Engineer: The target is an HTH LytTR-type domain-containing protein from Larkinella.

Target sequence: MESTLVTHLSGWGNYTRIHYADGKEKVVCRTLKRALAKTPFSHFIRIHRKTAVNPFFVARIRWPANAQAGSARCIIKGSASPGGQSLTVSRRRIALVRRQFDQYHHVADGHS

Starting binder: NEYERQLSFYEELVNEIEESGGFKAEVEEISRLLYRAYALLLRIERAGSAEARRLERRFLSVMARVQDIMIAIFEAEQ

A model of the two together, with the target as the first chain:
Amino acid sequence: MESTLVTHLSGWGNYTRIHYADGKEKVVCRTLKRALAKTPFSHFIRIHRKTAVNPFFVARIRWPANAQAGSARCIIKGSASPGGQSLTVSRRRIALVRRQFDQYHHVADGHS
Amino acid sequence: NEYERQLSFYEELVNEIEESGGFKAEVEEISRLLYRAYALLLRIERAGSAEARRLERRFLSVMARVQDIMIAIFEAEQ
């Protein structure tokens, strides 16, 4: 009954699953790309071909030590799971995702 | 802070919806909810730890209502 915020979106084909912080889910007939083009999801960050996250709910991202160490892990706060939810950041998207999170915070990860 | 960033972002989103012209009742409700969320942030700034956590839950609940209205608009836009 209580409303909660959307933490992330997962896509497959012509459908997108909307994931709420309380574990509730809703399916819309939109590709992930189309859903991300529109309010209120236009600020979500696509971390994987099939996944985009609400940056408000990202507690932290565990970056790999180098490109050969594997994918990054995006840790979602405020999920129904007490320990949070871990989502995969595609290896090929790591550089772009880092830039997009920097833009979201207006702070570069390195310091100047 | 992060709450202020989210509030500012939703204010920009509701402005975009208002410019479209098609959802006047929804824009009015969102605007009222965003004003309530802003008032909660001001109270949070002055609150002790326990009260701040209670007010933060209310802030997030108000923002979730805004989100739900925006998702309803999103679904209505074919």

Analyst: All structures and outcomes discussed here are computed, not measured.

Engineer: What does A64M do in the binder's third helix?

Analyst: It is predicted to diminish binding sharply. Binder A64 fits against target S3, T4 and L5, whereas with methionine the binder cannot be placed reliably. There is probably too little room for a long side chain. The starting design remains the template, the best so far.

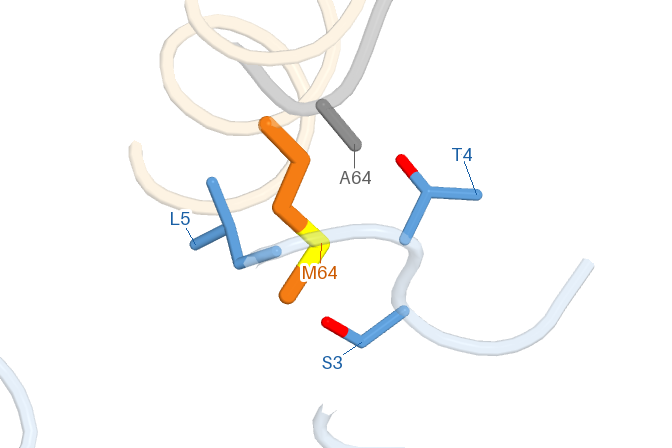
Binder A64M beside target S3, T4 and L5, with the old side chain gray, the new one orange and target residues blue. Only one of the repeated predictions is pictured each time, with dashes for its possible hydrogen bonds; the discussion ignores those that don't recur across predictions.

Engineer: And F9N, in the first helix?

Analyst: Computed binding goes down, so phenylalanine stays. Its ring rests on target H43, which the small, polar asparagine hardly reaches. Binder E2 and Q6 also lose hydrogen bonds to target Y104, suggesting that nonpolar bulk here helps seat the helix.

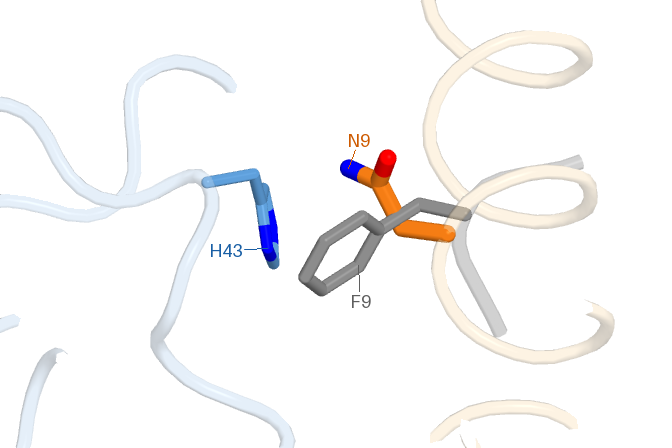
F9N near target H43, with the old binder superimposed on the new pose.

Engineer: How does L13Y fare, one turn along?

Analyst: The modelled interface improves greatly, and this variant becomes the template. Tyrosine keeps leucine's contacts with target T39 and P40, reaches H43, and hydrogen-bonds to the backbones and side chains of S42 and H43. A ring tipped with a hydroxyl apparently suits this loop's mix of nonpolar and polar groups.

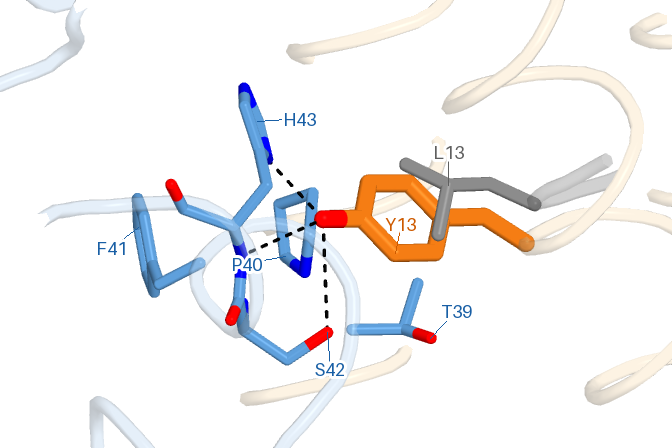
L13Y beside the target loop from T39 to H43.

Engineer: What about F9I together with F23Y?

Analyst: The pair ranks higher, and both edits enter the template. Binder I9 touches target H43 and F56, where phenylalanine now meets H43 and Y104, and binder R5 gains a hydrogen bond to the target's Q103 backbone. Binder position 23, in a loop, has no lasting contact either way. That makes isoleucine the likelier contributor, but neither edit is tested alone.

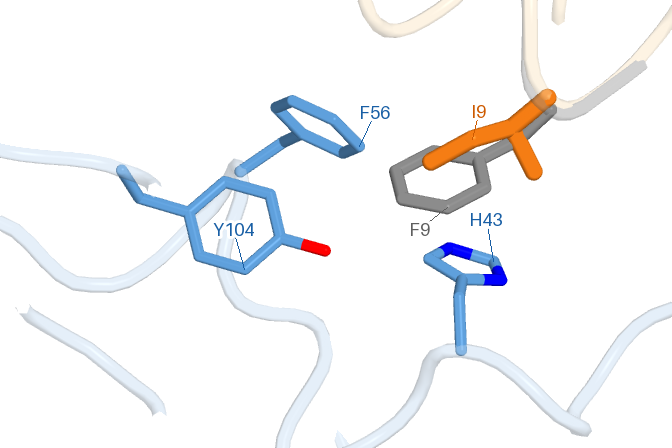
F9I among target H43, F56 and Y104.

Engineer: Suppose the third helix takes F59A and M63A?

Analyst: Together they are expected to reduce affinity and are dropped. Binder position 59 has no stable target contact, and position 63 touches target L5 even as alanine. Losing two large nonpolar side chains may weaken the helix's support, though their effects cannot be separated.

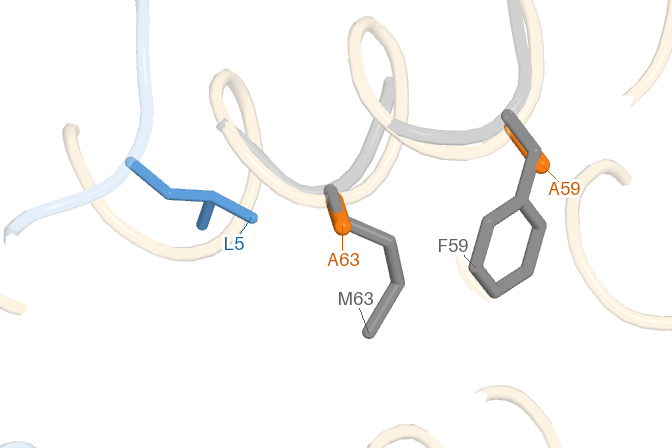
M63A and F59A with target L5.

Engineer: And R5N with Y10W, in the first helix?

Analyst: This variant ranks lower, so neither is kept. Binder R5 lies against target F56 and Y104 and bonds to the Q103 backbone; the shorter asparagine meets only A108. Tryptophan engages target L5 more fully than tyrosine does. Losing arginine's reach may outweigh that, but either edit could be responsible.

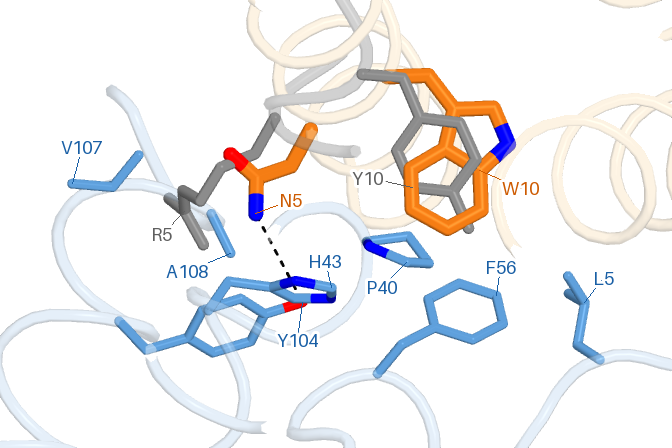
R5N and Y10W with target residues including L5, F56, Y104 and A108.

Engineer: What happens with A64P?

Analyst: Computed binding goes down steeply. Proline retains target T4 and L5 but loses S3, and binder M63 also parts from L5. Lacking a backbone amide hydrogen, proline probably distorts the helix. Alanine, small and helix-friendly, stays.

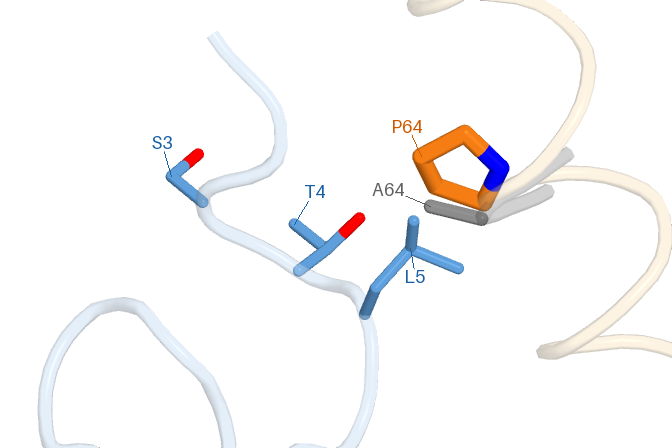
A64P next to target S3, T4 and L5.

Engineer: And Y13A?

Analyst: The modelled interface deteriorates badly, so tyrosine is retained. Alanine touches only target T39, giving up P40 and the hydrogen bonds to S42 and H43, while binder I17 loses T39. This supports reading tyrosine as an anchor on that loop.

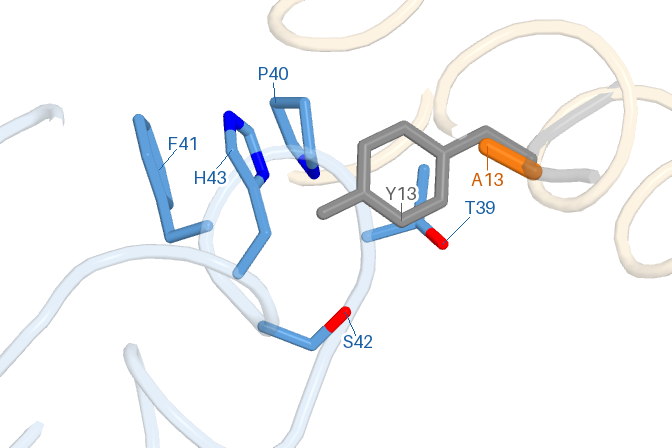
Y13A alongside target T39, P40, F41, S42 and H43.

Engineer: Does Q78R, at the binder's C-terminus, change anything?

Analyst: Predicted binding is essentially unchanged, and glutamine stays. It grazes target V28, C29 and R30, while arginine only brushes R30. This position seems too peripheral for the added charge to matter.

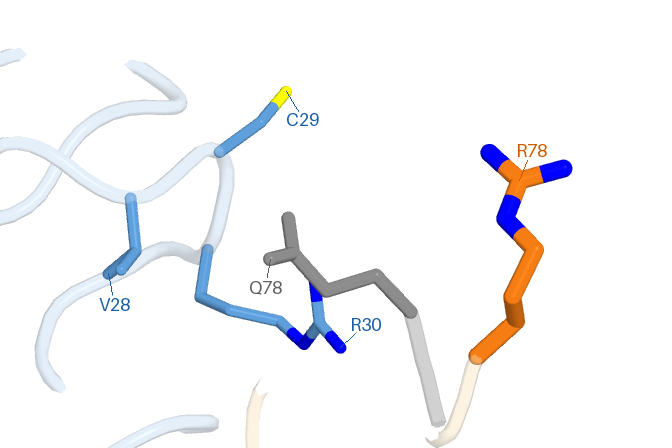
Q78R near target V28, C29 and R30.

Engineer: What about E2Q, at the other end?

Analyst: It ranks about level with the template and is not adopted. Both side chains contact target F56, but neutral glutamine loses the salt bridge to target K77. That charge pair apparently adds little, perhaps because water competes for it.

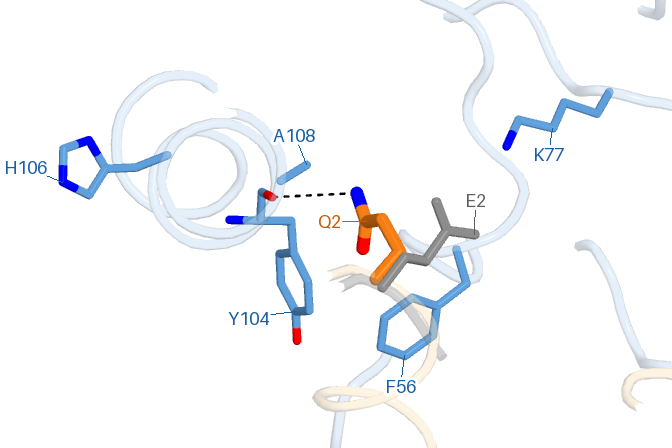
Binder E2Q with target residues including F56, K77 and Y104.

Engineer: How does E75D do, late in the third helix?

Analyst: Computed binding holds roughly steady, leaving glutamate in place. The shorter aspartate preserves the salt bridge to target K26 but gives up packing against K26 and V28, which therefore looks dispensable.

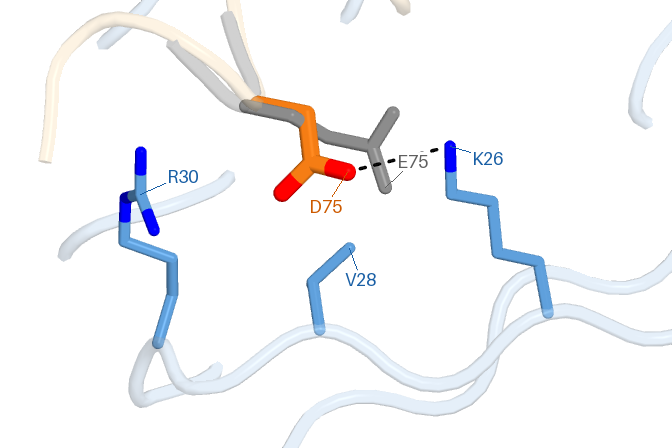
E75D beside target K26, V28 and R30.

Engineer: And the same swap in the first helix, E16D?

Analyst: Little change in affinity is expected, and the template stands. Binder E16 hydrogen-bonds to target T39, while aspartate scarcely reaches it, so that bond seems a minor contributor.

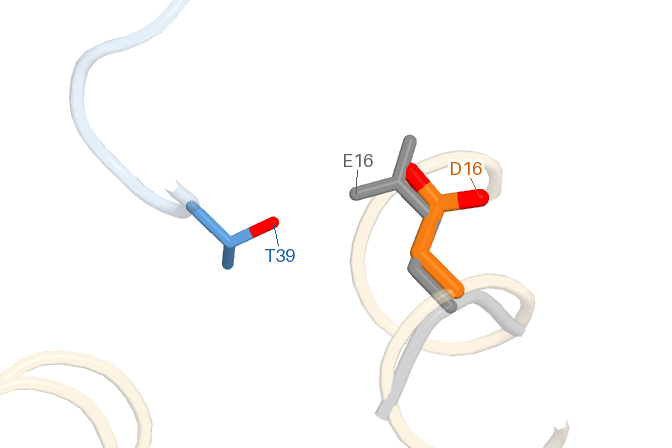
E16D next to target T39.

Engineer: What does I71K do in the third helix?

Analyst: It is predicted to diminish binding severely and is discarded. Binder I71 nestles against target Y20, P40 and F41. The lysine variant has no trustworthy placement, so its contacts are unknown, but burying a charge in that nonpolar patch is probably costly.

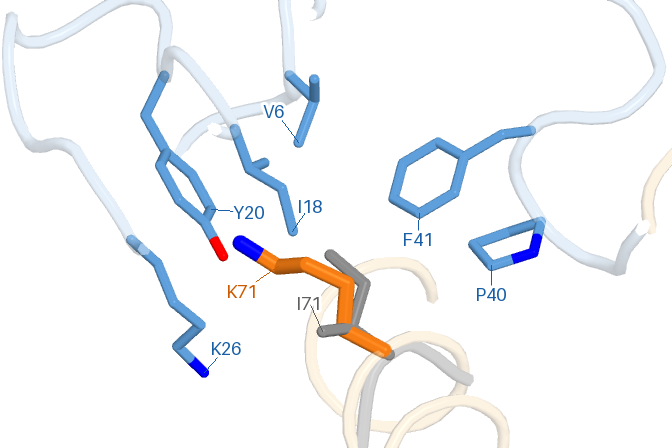
I71K, superimposed on the earlier design's pose, with target residues including Y20, P40 and F41.

Engineer: Back in the first helix, how about I9M?

Analyst: The modelled interface deteriorates, so isoleucine remains. Methionine keeps target H43 but loses F56, and binder R5 loses its bond to the target's Q103 backbone. A compact, branched side chain may seat this stretch better than a flexible one.

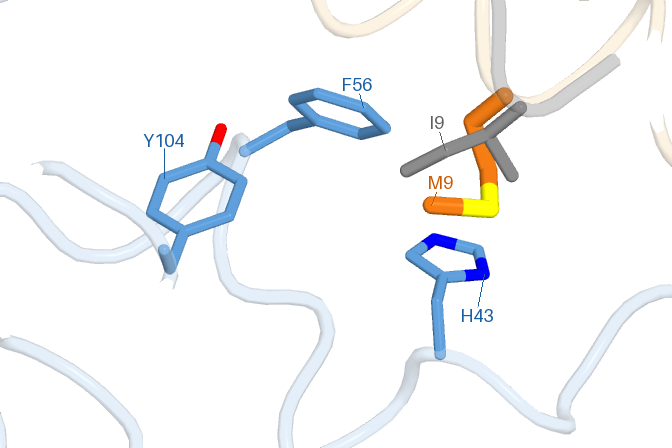
I9M with target H43, F56 and Y104.

Engineer: And R65Y, in the third helix?

Analyst: The ranking hardly moves, and arginine stays. It only skims target S3, and tyrosine finds no consistent partner, so the position appears to lie outside the main binding face.

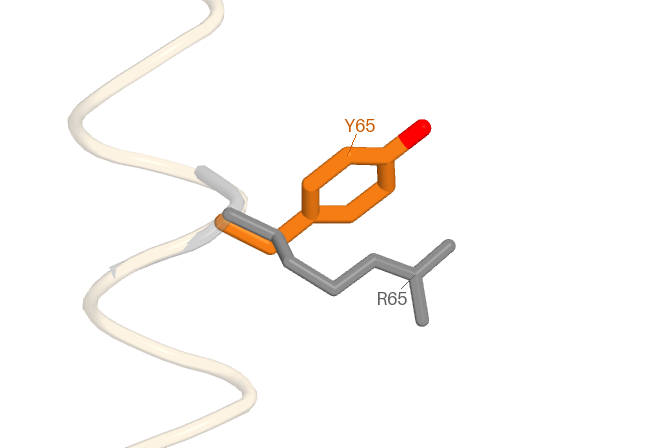
Binder R65Y, with no target residue near enough to draw.

Engineer: What comes of Q6L, in the first helix?

Analyst: It is predicted to boost binding and joins the template. Both side chains contact target F56, but nonpolar leucine is plausibly the better partner for an aromatic ring. Binder Y3 and L60 gain contact with F56 as binder R5 and I9 lose it, and R5 trades its backbone partner, target Q103, for H105. The benefit may come from this wider rearrangement.

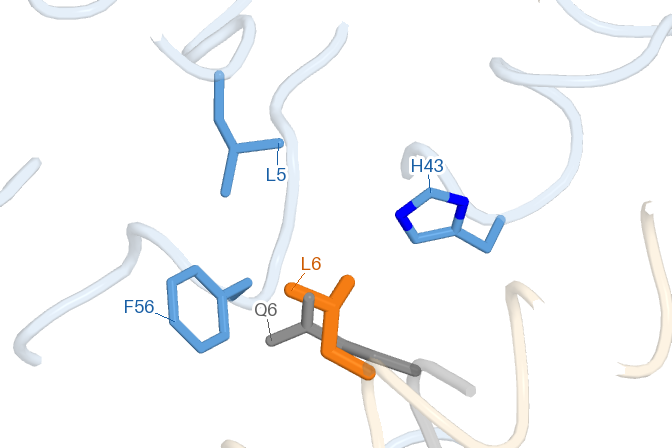
Q6L among target L5, H43 and F56.

Engineer: How does D68Q fare in the third helix?

Analyst: Computed binding goes down, so aspartate is kept. Either residue hydrogen-bonds to target S3, so the local contact does not explain it. Farther away, the packing around target F56 reverts to its earlier arrangement and binder R5 loses its bond to target H105, possibly reflecting a shift in the binder's seating.

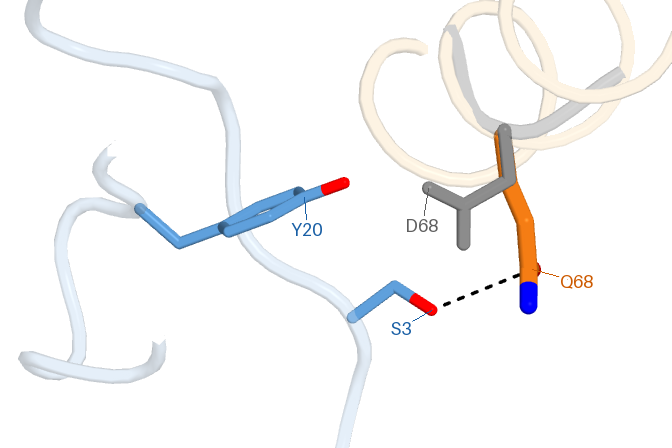
D68Q near target S3 and Y20.

Engineer: And F74L, farther along that helix?

Analyst: Predicted affinity is about the same, and phenylalanine stays. Leucine retains target R30, K38 and F41, including the hydrogen bond between the binder's backbone and R30, but loses V28 and A35. A smaller nonpolar side chain seems sufficient.

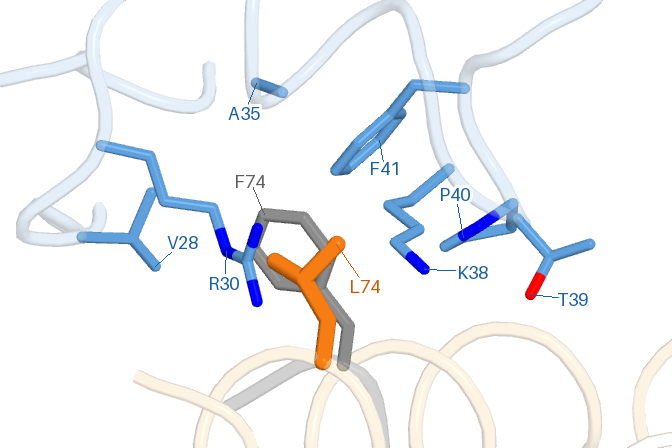
F74L with target residues including V28, R30, A35, K38 and F41.

Engineer: Which design is best overall?

Analyst: The one carrying Q6L, F9I, L13Y and F23Y. It ranks far higher than the start, and its interface is predicted with confidence.

Final binder: NEYERLLSIYEEYVNEIEESGGYKAEVEEISRLLYRAYALLLRIERAGSAEARRLERRFLSVMARVQDIMIAIFEAEQ

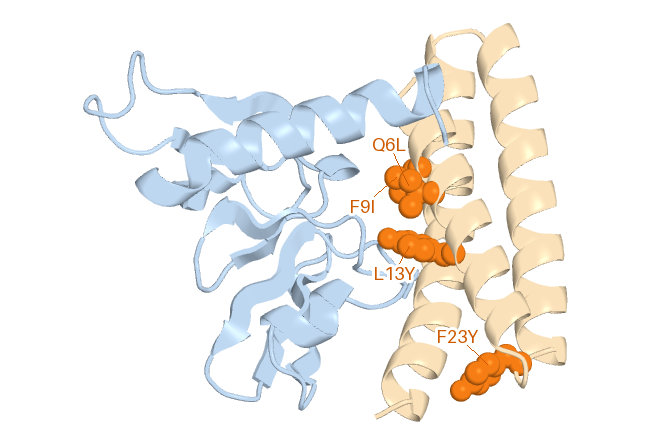
The whole final complex, with the target pale blue, the binder pale orange and side chains that differ from the start as orange spheres.

Engineer: So what does this target want from a binder?

Analyst: The predictions favor two helices presenting nonpolar side chains alongside well-placed hydrogen bonds. On the binder's first helix, the clearest preference is tyrosine at 13, against the target's T39 to H43 loop. Leucine at 6 suits target F56, and isoleucine at 9, beside target H43, outranks methionine. Arginine at 5 may help, though that evidence comes from paired edits.

On the third helix, they favor a small alanine at 64 against target S3 to L5, aspartate over glutamine at 68, and nonpolar isoleucine at 71 against target Y20, P40 and F41. Position 74 accepts phenylalanine or leucine. Binder Q67 and M70 also contact the target but are untested, while the swaps at 2, 16, 65, 75 and 78 make little difference. The predictions argue against a long side chain or proline at 64, lysine's charge at 71, a small polar residue at 9, shrinking 13, or trimming 59 and 63 together.